Designing a minibinder against a peptidase M23 domain-containing protein

The target is a peptidase M23 domain-containing protein.

Target sequence: MTQKTVNKYVYPLTVGENTRVSYDESPAHIGNLKHSVDFIVAEGTPVLVAADGIVVDLKTNSDIGGQEKELESLGNFIEVKHAHNEYSEYEHLKKDSVPVKIGDTVRQGQFIGLSGATGWLAHLGPHLHFMVGKYGKTNEDYETLEIVWEK

Starting minibinder: MKYLVFIDFDGNLVAVPAGDSDGRHRQPEVDSDEELLEIVAAHATDEELEALKNDPEARVEIELD

Structure prediction before any mutation:
Amino acid sequence: MTQKTVNKYVYPLTVGENTRVSYDESPAHIGNLKHSVDFIVAEGTPVLVAADGIVVDLKTNSDIGGQEKELESLGNFIEVKHAHNEYSEYEHLKKDSVPVKIGDTVRQGQFIGLSGATGWLAHLGPHLHFMVGKYGKTNEDYETLEIVWEK
Amino acid sequence: MKYLVFIDFDGNLVAVPAGDSDGRHRQPEVDSDEELLEIVAAHATDEELEALKNDPEARVEIELD
């Protein structure tokens, strides 16, 4: 049985007519990342936090993207810790677009940055890579959860 | 390394790296929640510990190693 989130999440952006939502297989959607969601959107699309939480990690200052997996560490992202030990991640963010810092309390629907094309697989075009997961005993025990959407 | 310490929405003591990421989120290596509390109590002032206890917005910075 696929493990589902306890929290309910809203979409991390406003879905417009031209927004595609994809759970399809990609190199970043396999194994422990299999419940990842790609939102195919133009660069500069506002990104909203999906549930109340606290910012626990971020990278904001990269403008580097490409197809090589080694570029993964150069992708901008935010990680937010929610109740029930669930963590959401918002990846490939635009350089210098994130107005929050580690330790900030954030509320569901709050603006937290702009979508971009930084990091790994950015050559496929601008998108937001979104996931909700939990860590086991170590940080390497991270696994995505099937997201229970509020809307 | 500097860590930011706070109480999360579930009431648990949490420590996270205070600076921008060089990778995935990492807590200090501890065997238990009690060990984390002992480390924080050894490095925070009495005023900082009281703030963590009483203010859900409290954020305390400690330096380890």
């Amino acid at each position: 049985m696929t493990q589902k989130t306890v929290n309910k999440y809203v979409y991390p952006l406003t879905v417009g007519e031209n927004t595609r939502v994809s759970y399809d297989e990609s190199p970043a959607h396999i194994g422990n990342l299999k419940h990842s969601v790609d939102f195919i959107v133009a660069e500069g699309t506002p990104v909203l936090v999906a549930a109340d939480g606290i910012v626990v990690d971020l990278k904001t200052n990269s403008d580097i993207g490409g197809q090589e997996k080694e570029l993964e560490s150069l992708g901008n992202f935010i990680e937010v810790k929610h109740a029930h030990n669930e963590y959401s991640e918002y990846e490939h963010l635009k350089k210098d677009s994130v107005p929050v810092k580690i330790g900030d309390t954030v509320r569901q629907g709050q603006f937290i940055g702009l979508s971009g094309a930084t990091g790994w697989l950015a050559h496929l075009g601008p998108h937001l890579h979104f996931m909700v997961g939990k860590y086991g005993k170590t940080n390497e025990d991270y696994e995505t959860l099937e997201i229970v959407w509020e809307k | 390394m500097k860590y930011l310490v706070f109480i999360d929405f579930d009431g648990n003591l949490v420590a996270v790296p205070a600076g921008d990421s060089d990778g995935r989120h990492r807590q200090p290596e501890v065997d238990s929640d009690e060990e984390l509390l002992e480390i924080v109590a050894a490095h925070a002032t009495d005023e900082e510990l009281e703030a963590l206890k009483n203010d859900p917005e409290a954020r305390v910075e400690i330096e380890l190693d």

Every structure and outcome here is a computed prediction, and none has been measured.

Problem: Is the interaction with the target likely to be reinforced by the binder substitution His25→Phe?

Solution: No, it is likely left as is. This loop histidine only grazes target Asn139, while phenylalanine rests against target Tyr135 without evident benefit. The starting sequence remains the parent, meaning the best design so far, which only an improvement replaces.

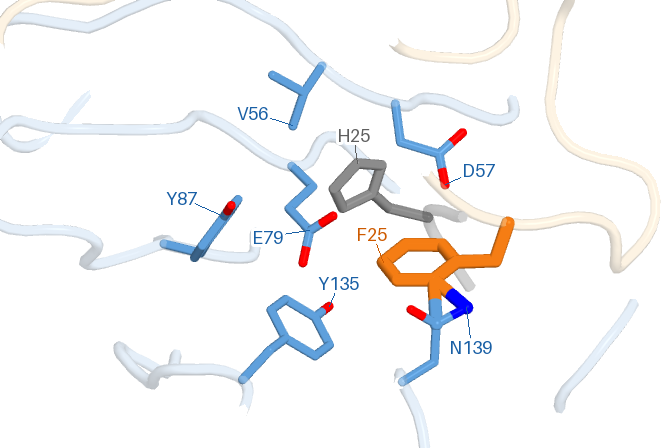
His25→Phe near target Tyr135 and Asn139, with the old side chain gray, the new one orange and target residues blue. Only one of the repeated predictions is pictured each time, with dashes for its possible hydrogen bonds; some don't hold up in repeat predictions, and the text doesn't count them.

Problem: Is Arg26→Phe predicted to be deleterious to binding?

Solution: No, it comes out neutral. The loop arginine hardly reaches target Asn139. Phenylalanine packs against it, but a small polar residue may offer a ring little to bury.

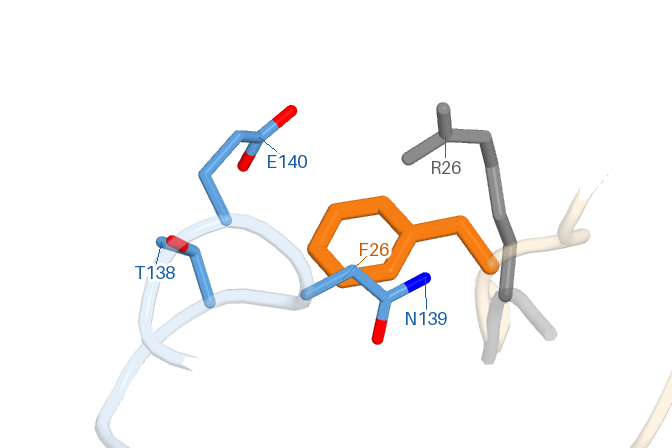
Arg26→Phe near target Thr138, Asn139 and Glu140.

Problem: Is Asp20→Glu an improvement over the parent in modelled binding?

Solution: Yes, an improvement, and this design becomes the parent. The loop aspartate lies against target Leu58. Glutamate keeps that contact and also meets target Thr60, hydrogen bonding to its backbone and side chain. The extra methylene probably brings the carboxylate within reach.

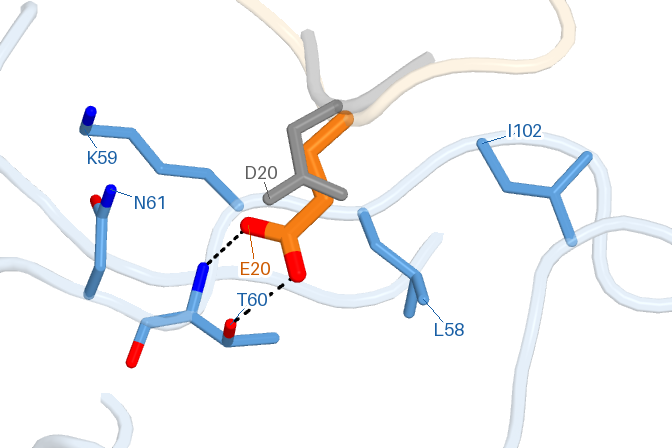
Asp20→Glu near target Leu58, Lys59 and Thr60.

Problem: What is the expected binding outcome of Ala18→Asp?

Solution: Probably unchanged binding. Either loop residue merely brushes target Ile102. Binder Glu20 gains contact with target Lys59, to no apparent advantage.

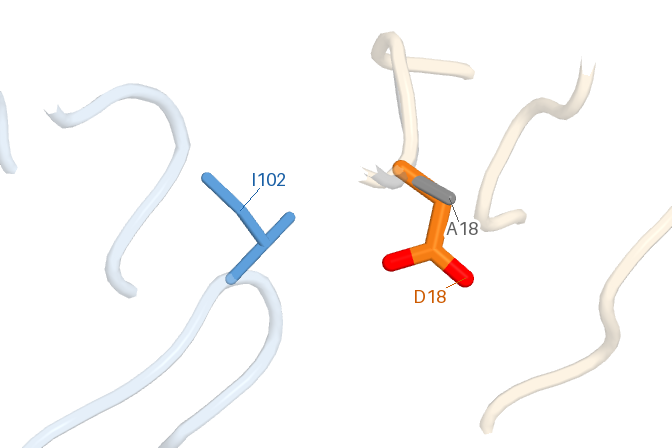
Ala18→Asp near target Ile102.

Problem: Is the interaction likely to be reinforced by Leu4→Glu?

Solution: No, it is likely undermined. Leucine, on the binder's first strand, nestles against target Ile102, whereas glutamate only skims target Ile102 and Gly103. A charged group is presumably a poor replacement in this hydrophobic pairing.

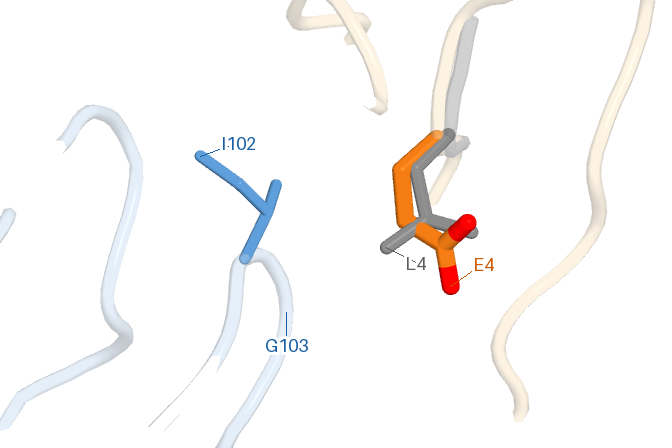
Leu4→Glu near target Ile102 and Gly103.

Problem: Is Glu20→Lys predicted to be deleterious to binding?

Solution: Yes, deleterious. Lysine gives up the hydrogen bonds to target Thr60 and scarcely meets target Leu58 and Asn61. Binder Ser21 trades its backbone hydrogen bond with target Leu58 for a bond to target Asp57, and binder Arg24 gains a salt bridge to target Glu89. Position 20 seems to need a hydrogen bond acceptor as well as length.

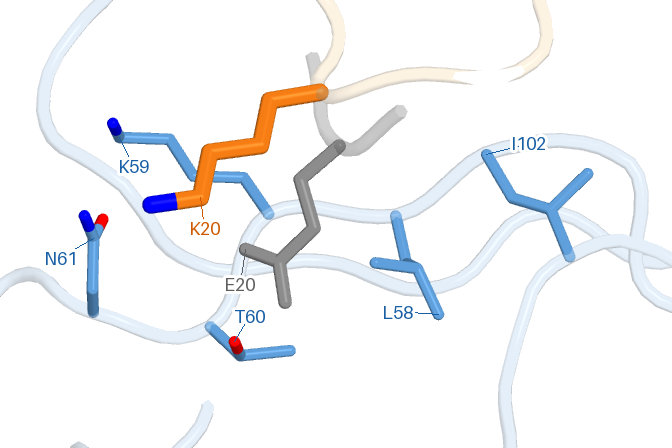
Glu20→Lys near target Leu58, Thr60 and Asn61.

Problem: Does Glu57→Tyr improve on the parent's modelled binding?

Solution: No, it's on par. The loop glutamate hydrogen bonds to target Thr105, while tyrosine leans on that threonine and bonds to target Arg107. This may be an even trade, although binder Glu20 and Arg26 also pick up contacts.

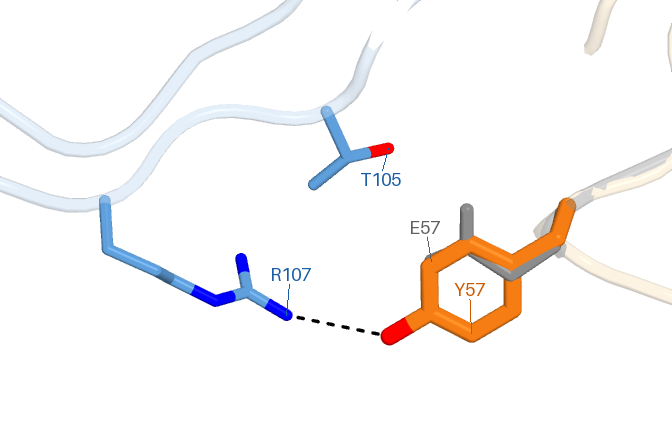
Glu57→Tyr near target Thr105 and Arg107.

Problem: What is the expected binding outcome of Asp10→Phe?

Solution: Probably greatly diminished binding. The loop aspartate sits against target Ala83 and hydrogen bonds to the backbone of target His84 and Asn85. The variant cannot be placed reliably on the target, so its contacts are unknown. A plausible cause is that the bulky ring cannot accept those bonds.

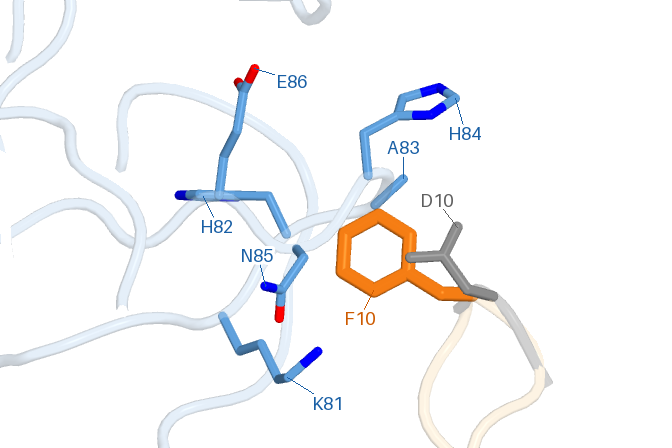
Asp10→Phe, laid onto the parent's pose, near target Ala83, His84 and Asn85.

Problem: Is His25→Tyr likely to reinforce the interaction?

Solution: No, it likely leaves it as is. In this parent, histidine makes only glancing contact with target Asp57 and Asn139, so there seems little to lose. Tyrosine settles against that asparagine without a clear gain.

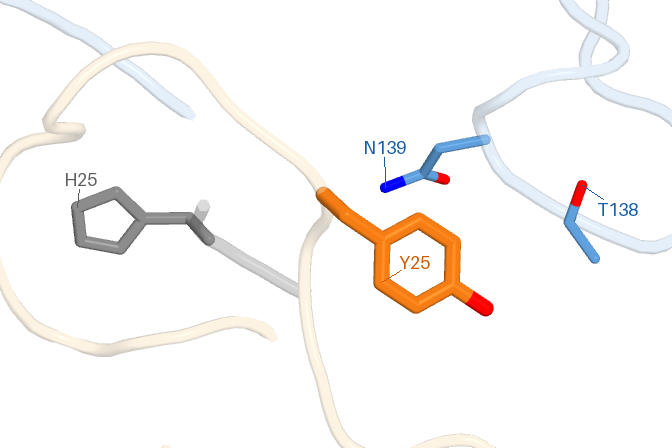
His25→Tyr near target Thr138 and Asn139, with the parent laid onto the new pose.

Problem: Is Glu57→Asn deleterious to computed binding?

Solution: No, it is neutral. The shorter asparagine loses the hydrogen bond to target Thr105 and hardly reaches it, while contacts shift at binder Glu20 and Ser21. Together with the tyrosine result, this suggests the bond is dispensable.

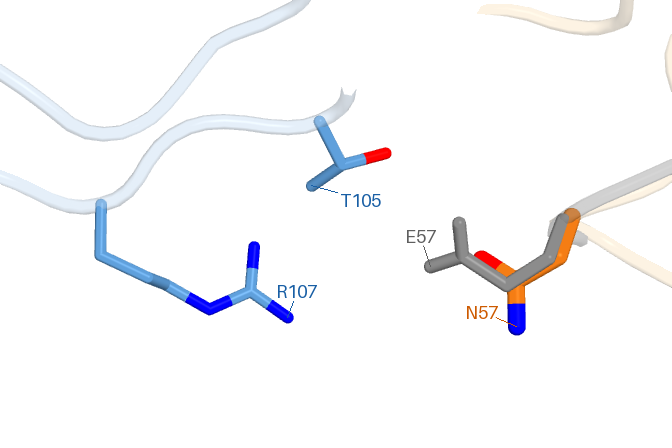
Glu57→Asn near target Thr105 and Arg107.

Problem: Is the Gly19→Leu design an improvement in predicted binding?

Solution: No, it's level with the parent. Like glycine, leucine at this loop position only grazes target Ile102, so the added hydrophobic surface appears to go unused.

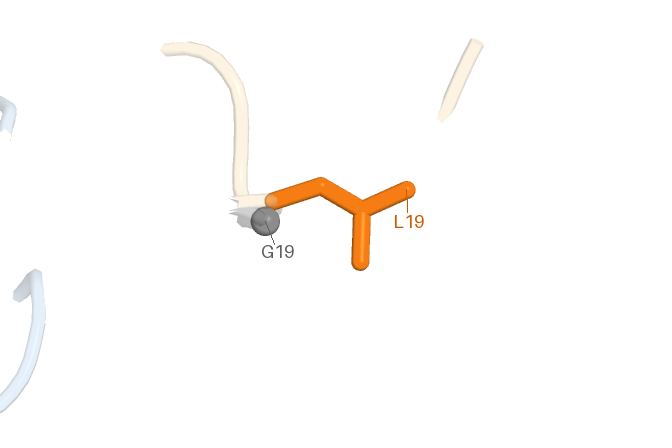
Gly19→Leu, with no target residue close enough to draw.

Problem: What is the expected binding outcome of Gly19→Pro?

Solution: Probably diminished binding. Contact with target Ile102 stays marginal and does not explain the drop. Since leucine is tolerated, proline's constrained backbone or missing amide hydrogen is a likelier cause than size.

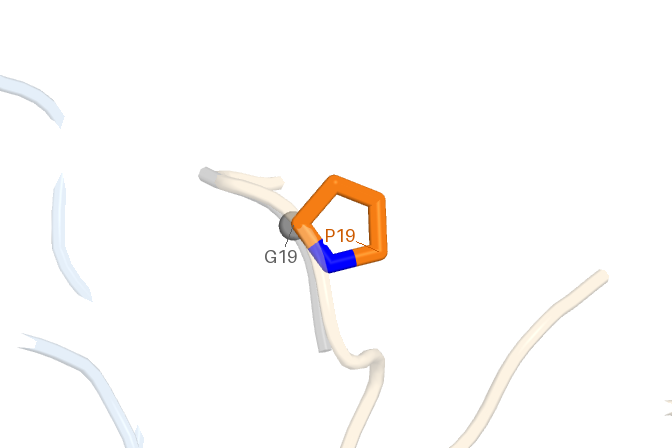
Gly19→Pro, with no target residue close enough to draw.

Problem: Is the interaction likely to be reinforced by Val16→Trp?

Solution: No, it is likely undermined. Valine, on the binder's second strand, packs against target Val56. Tryptophan keeps that contact and adds target Tyr87, so the contacts alone do not explain the loss. The large ring may crowd a spot that suits a compact side chain.

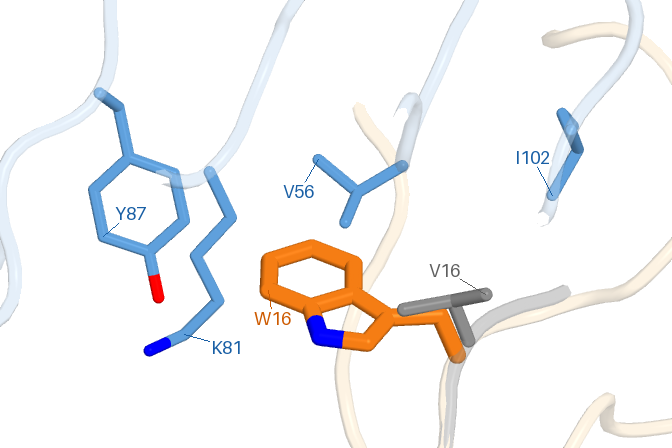
Val16→Trp near target Val56 and Tyr87.

Problem: Is Ile7→Arg predicted to be deleterious to binding?

Solution: No, it is advantageous, and Arg7 joins Glu20 in the new parent. Both residues at this first-strand position only brush target Ile54, so direct contact offers no explanation. Elsewhere, binder Arg26 comes to rest on target Asp57, and binder Gln27 gains a hydrogen bond to the backbone of target Asn139. The benefit may be indirect, through the seating of that loop.

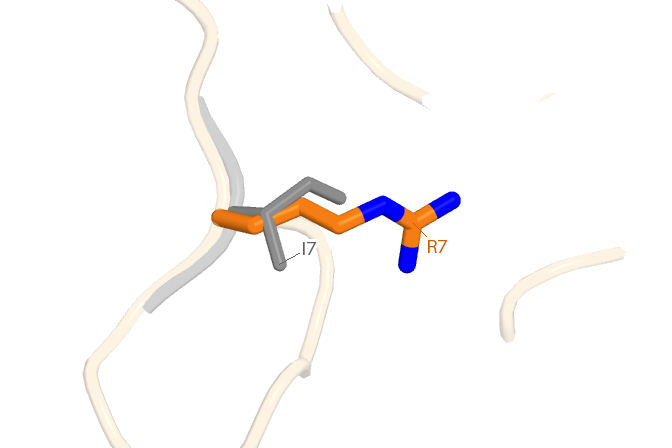
Ile7→Arg, with no target residue close enough to draw.

Problem: Is Gln27→Phe an improvement over the parent in modelled binding?

Solution: No, it's a step backward. The loop glutamine lies against target Tyr135 and hydrogen bonds to the backbone of target Gly136 and Asn139. Phenylalanine finds no lasting contact. Binder His25 also leaves target Phe77, and binder Arg26 loses packing and a backbone bond with target Asp57, suggesting that glutamine's amide helps hold the whole loop.

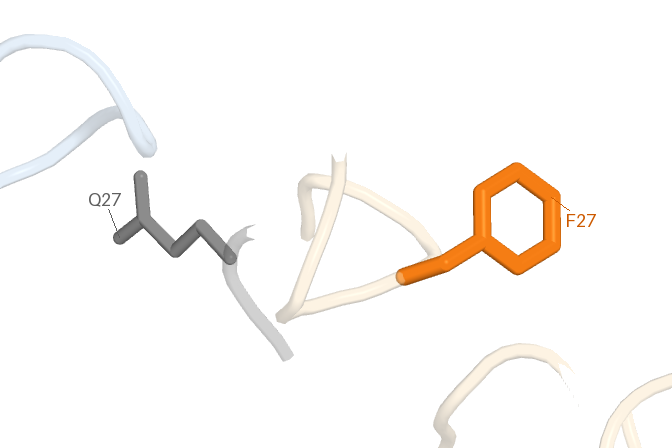
Gln27→Phe, with the parent laid onto the new pose and no target residue close enough to draw.

Problem: What is the expected binding outcome of His25→Phe in the current parent?

Solution: Probably diminished binding. Histidine now packs against target Phe77 and Glu89, hydrogen bonds to that glutamate, and bonds through its backbone to target Asn139. Phenylalanine merely rests on the asparagine, and binder Arg26 and Gln27 lose hydrogen bonds too. A once neutral substitution now hurts, probably because the polar ring has acquired a role.

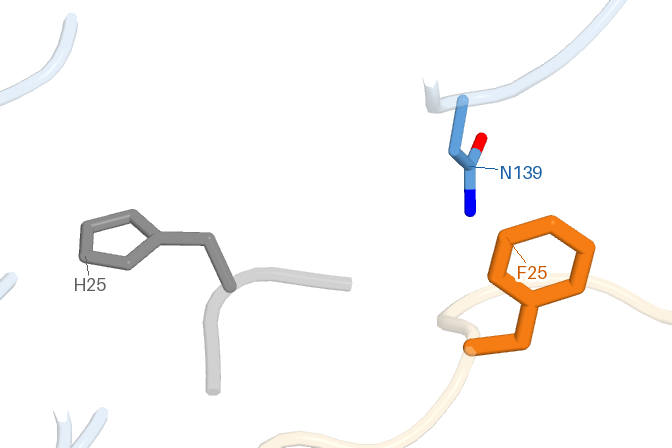
His25→Phe near target Asn139, with the parent laid onto the new pose.

Problem: Is Arg59→Asn likely to reinforce the interaction?

Solution: No, it likely undermines it severely. The loop arginine lies against target Gly103 and hydrogen bonds to its backbone and to target Thr105. Asparagine only skims the glycine and is presumably too short to make those bonds. Binder Glu57 also loses its bond to target Thr105, and a bond gained between binder Asp10 and target Asn85 does not compensate.

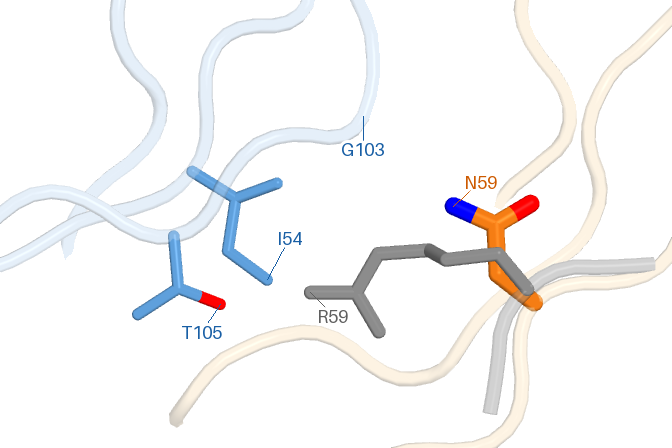
Arg59→Asn near target Ile54, Gly103 and Thr105.

Problem: Is His25→Tyr deleterious to computed binding in the current parent?

Solution: Yes, deleterious. Tyrosine keeps the backbone bond to target Asn139 but moves from target Phe77 and Glu89 to target Tyr135, while binder Arg26 loses its backbone bond to target Asp57. Neither larger ring seems able to replace histidine once it engages the target's glutamate.

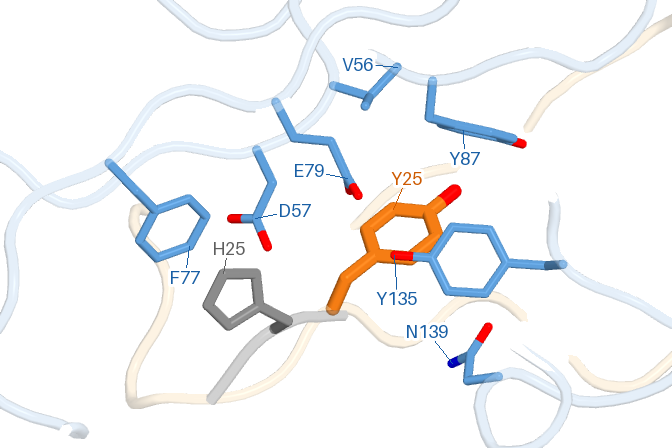
His25→Tyr near target Asp57, Phe77, Tyr135 and Asn139.

The best design overall is Ile7→Arg/Asp20→Glu. It is predicted to bind far better than the start, with a confidently modelled interface.

Final sequence: MKYLVFRDFDGNLVAVPAGESDGRHRQPEVDSDEELLEIVAAHATDEELEALKNDPEARVEIELD

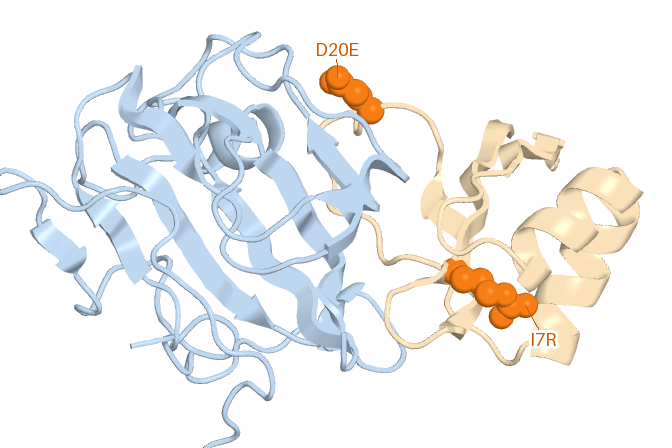
The final complex, with the target pale blue, the binder pale orange and the Ile7→Arg/Asp20→Glu side chains as orange spheres.

Against this target, the predictions favor hydrophobic strand contacts supported by polar loops. Binder Leu4, Phe6 and Val16 cover target Ile102, Ile54 and Val56, respectively. Binder Phe9 adds packing around target Ile54 and Ala83, and binder Asp8 forms a salt bridge with target Lys81, though positions 6, 8 and 9 are untested.

In the loops, they favor side chains that can hydrogen bond to the target's backbone: binder Asp10 at target His84, Arg59 at target Gly103, Glu20 at target Thr60, and Gln27 at target Gly136 and Asn139. The substitutions at binder positions 10 and 59 cost the most. Binder Arg7 appears to help indirectly, and with it present, histidine is preferred at position 25, facing target Glu89.

The changes to avoid in the binder are a negative charge at position 4, a very large ring at 16, proline at 19, lysine at 20, a short side chain at 59, and phenylalanine in place of an engaged polar residue. Positions 18 and 57 tolerate the substitutions tried, but tolerance is worth rechecking whenever the parent changes.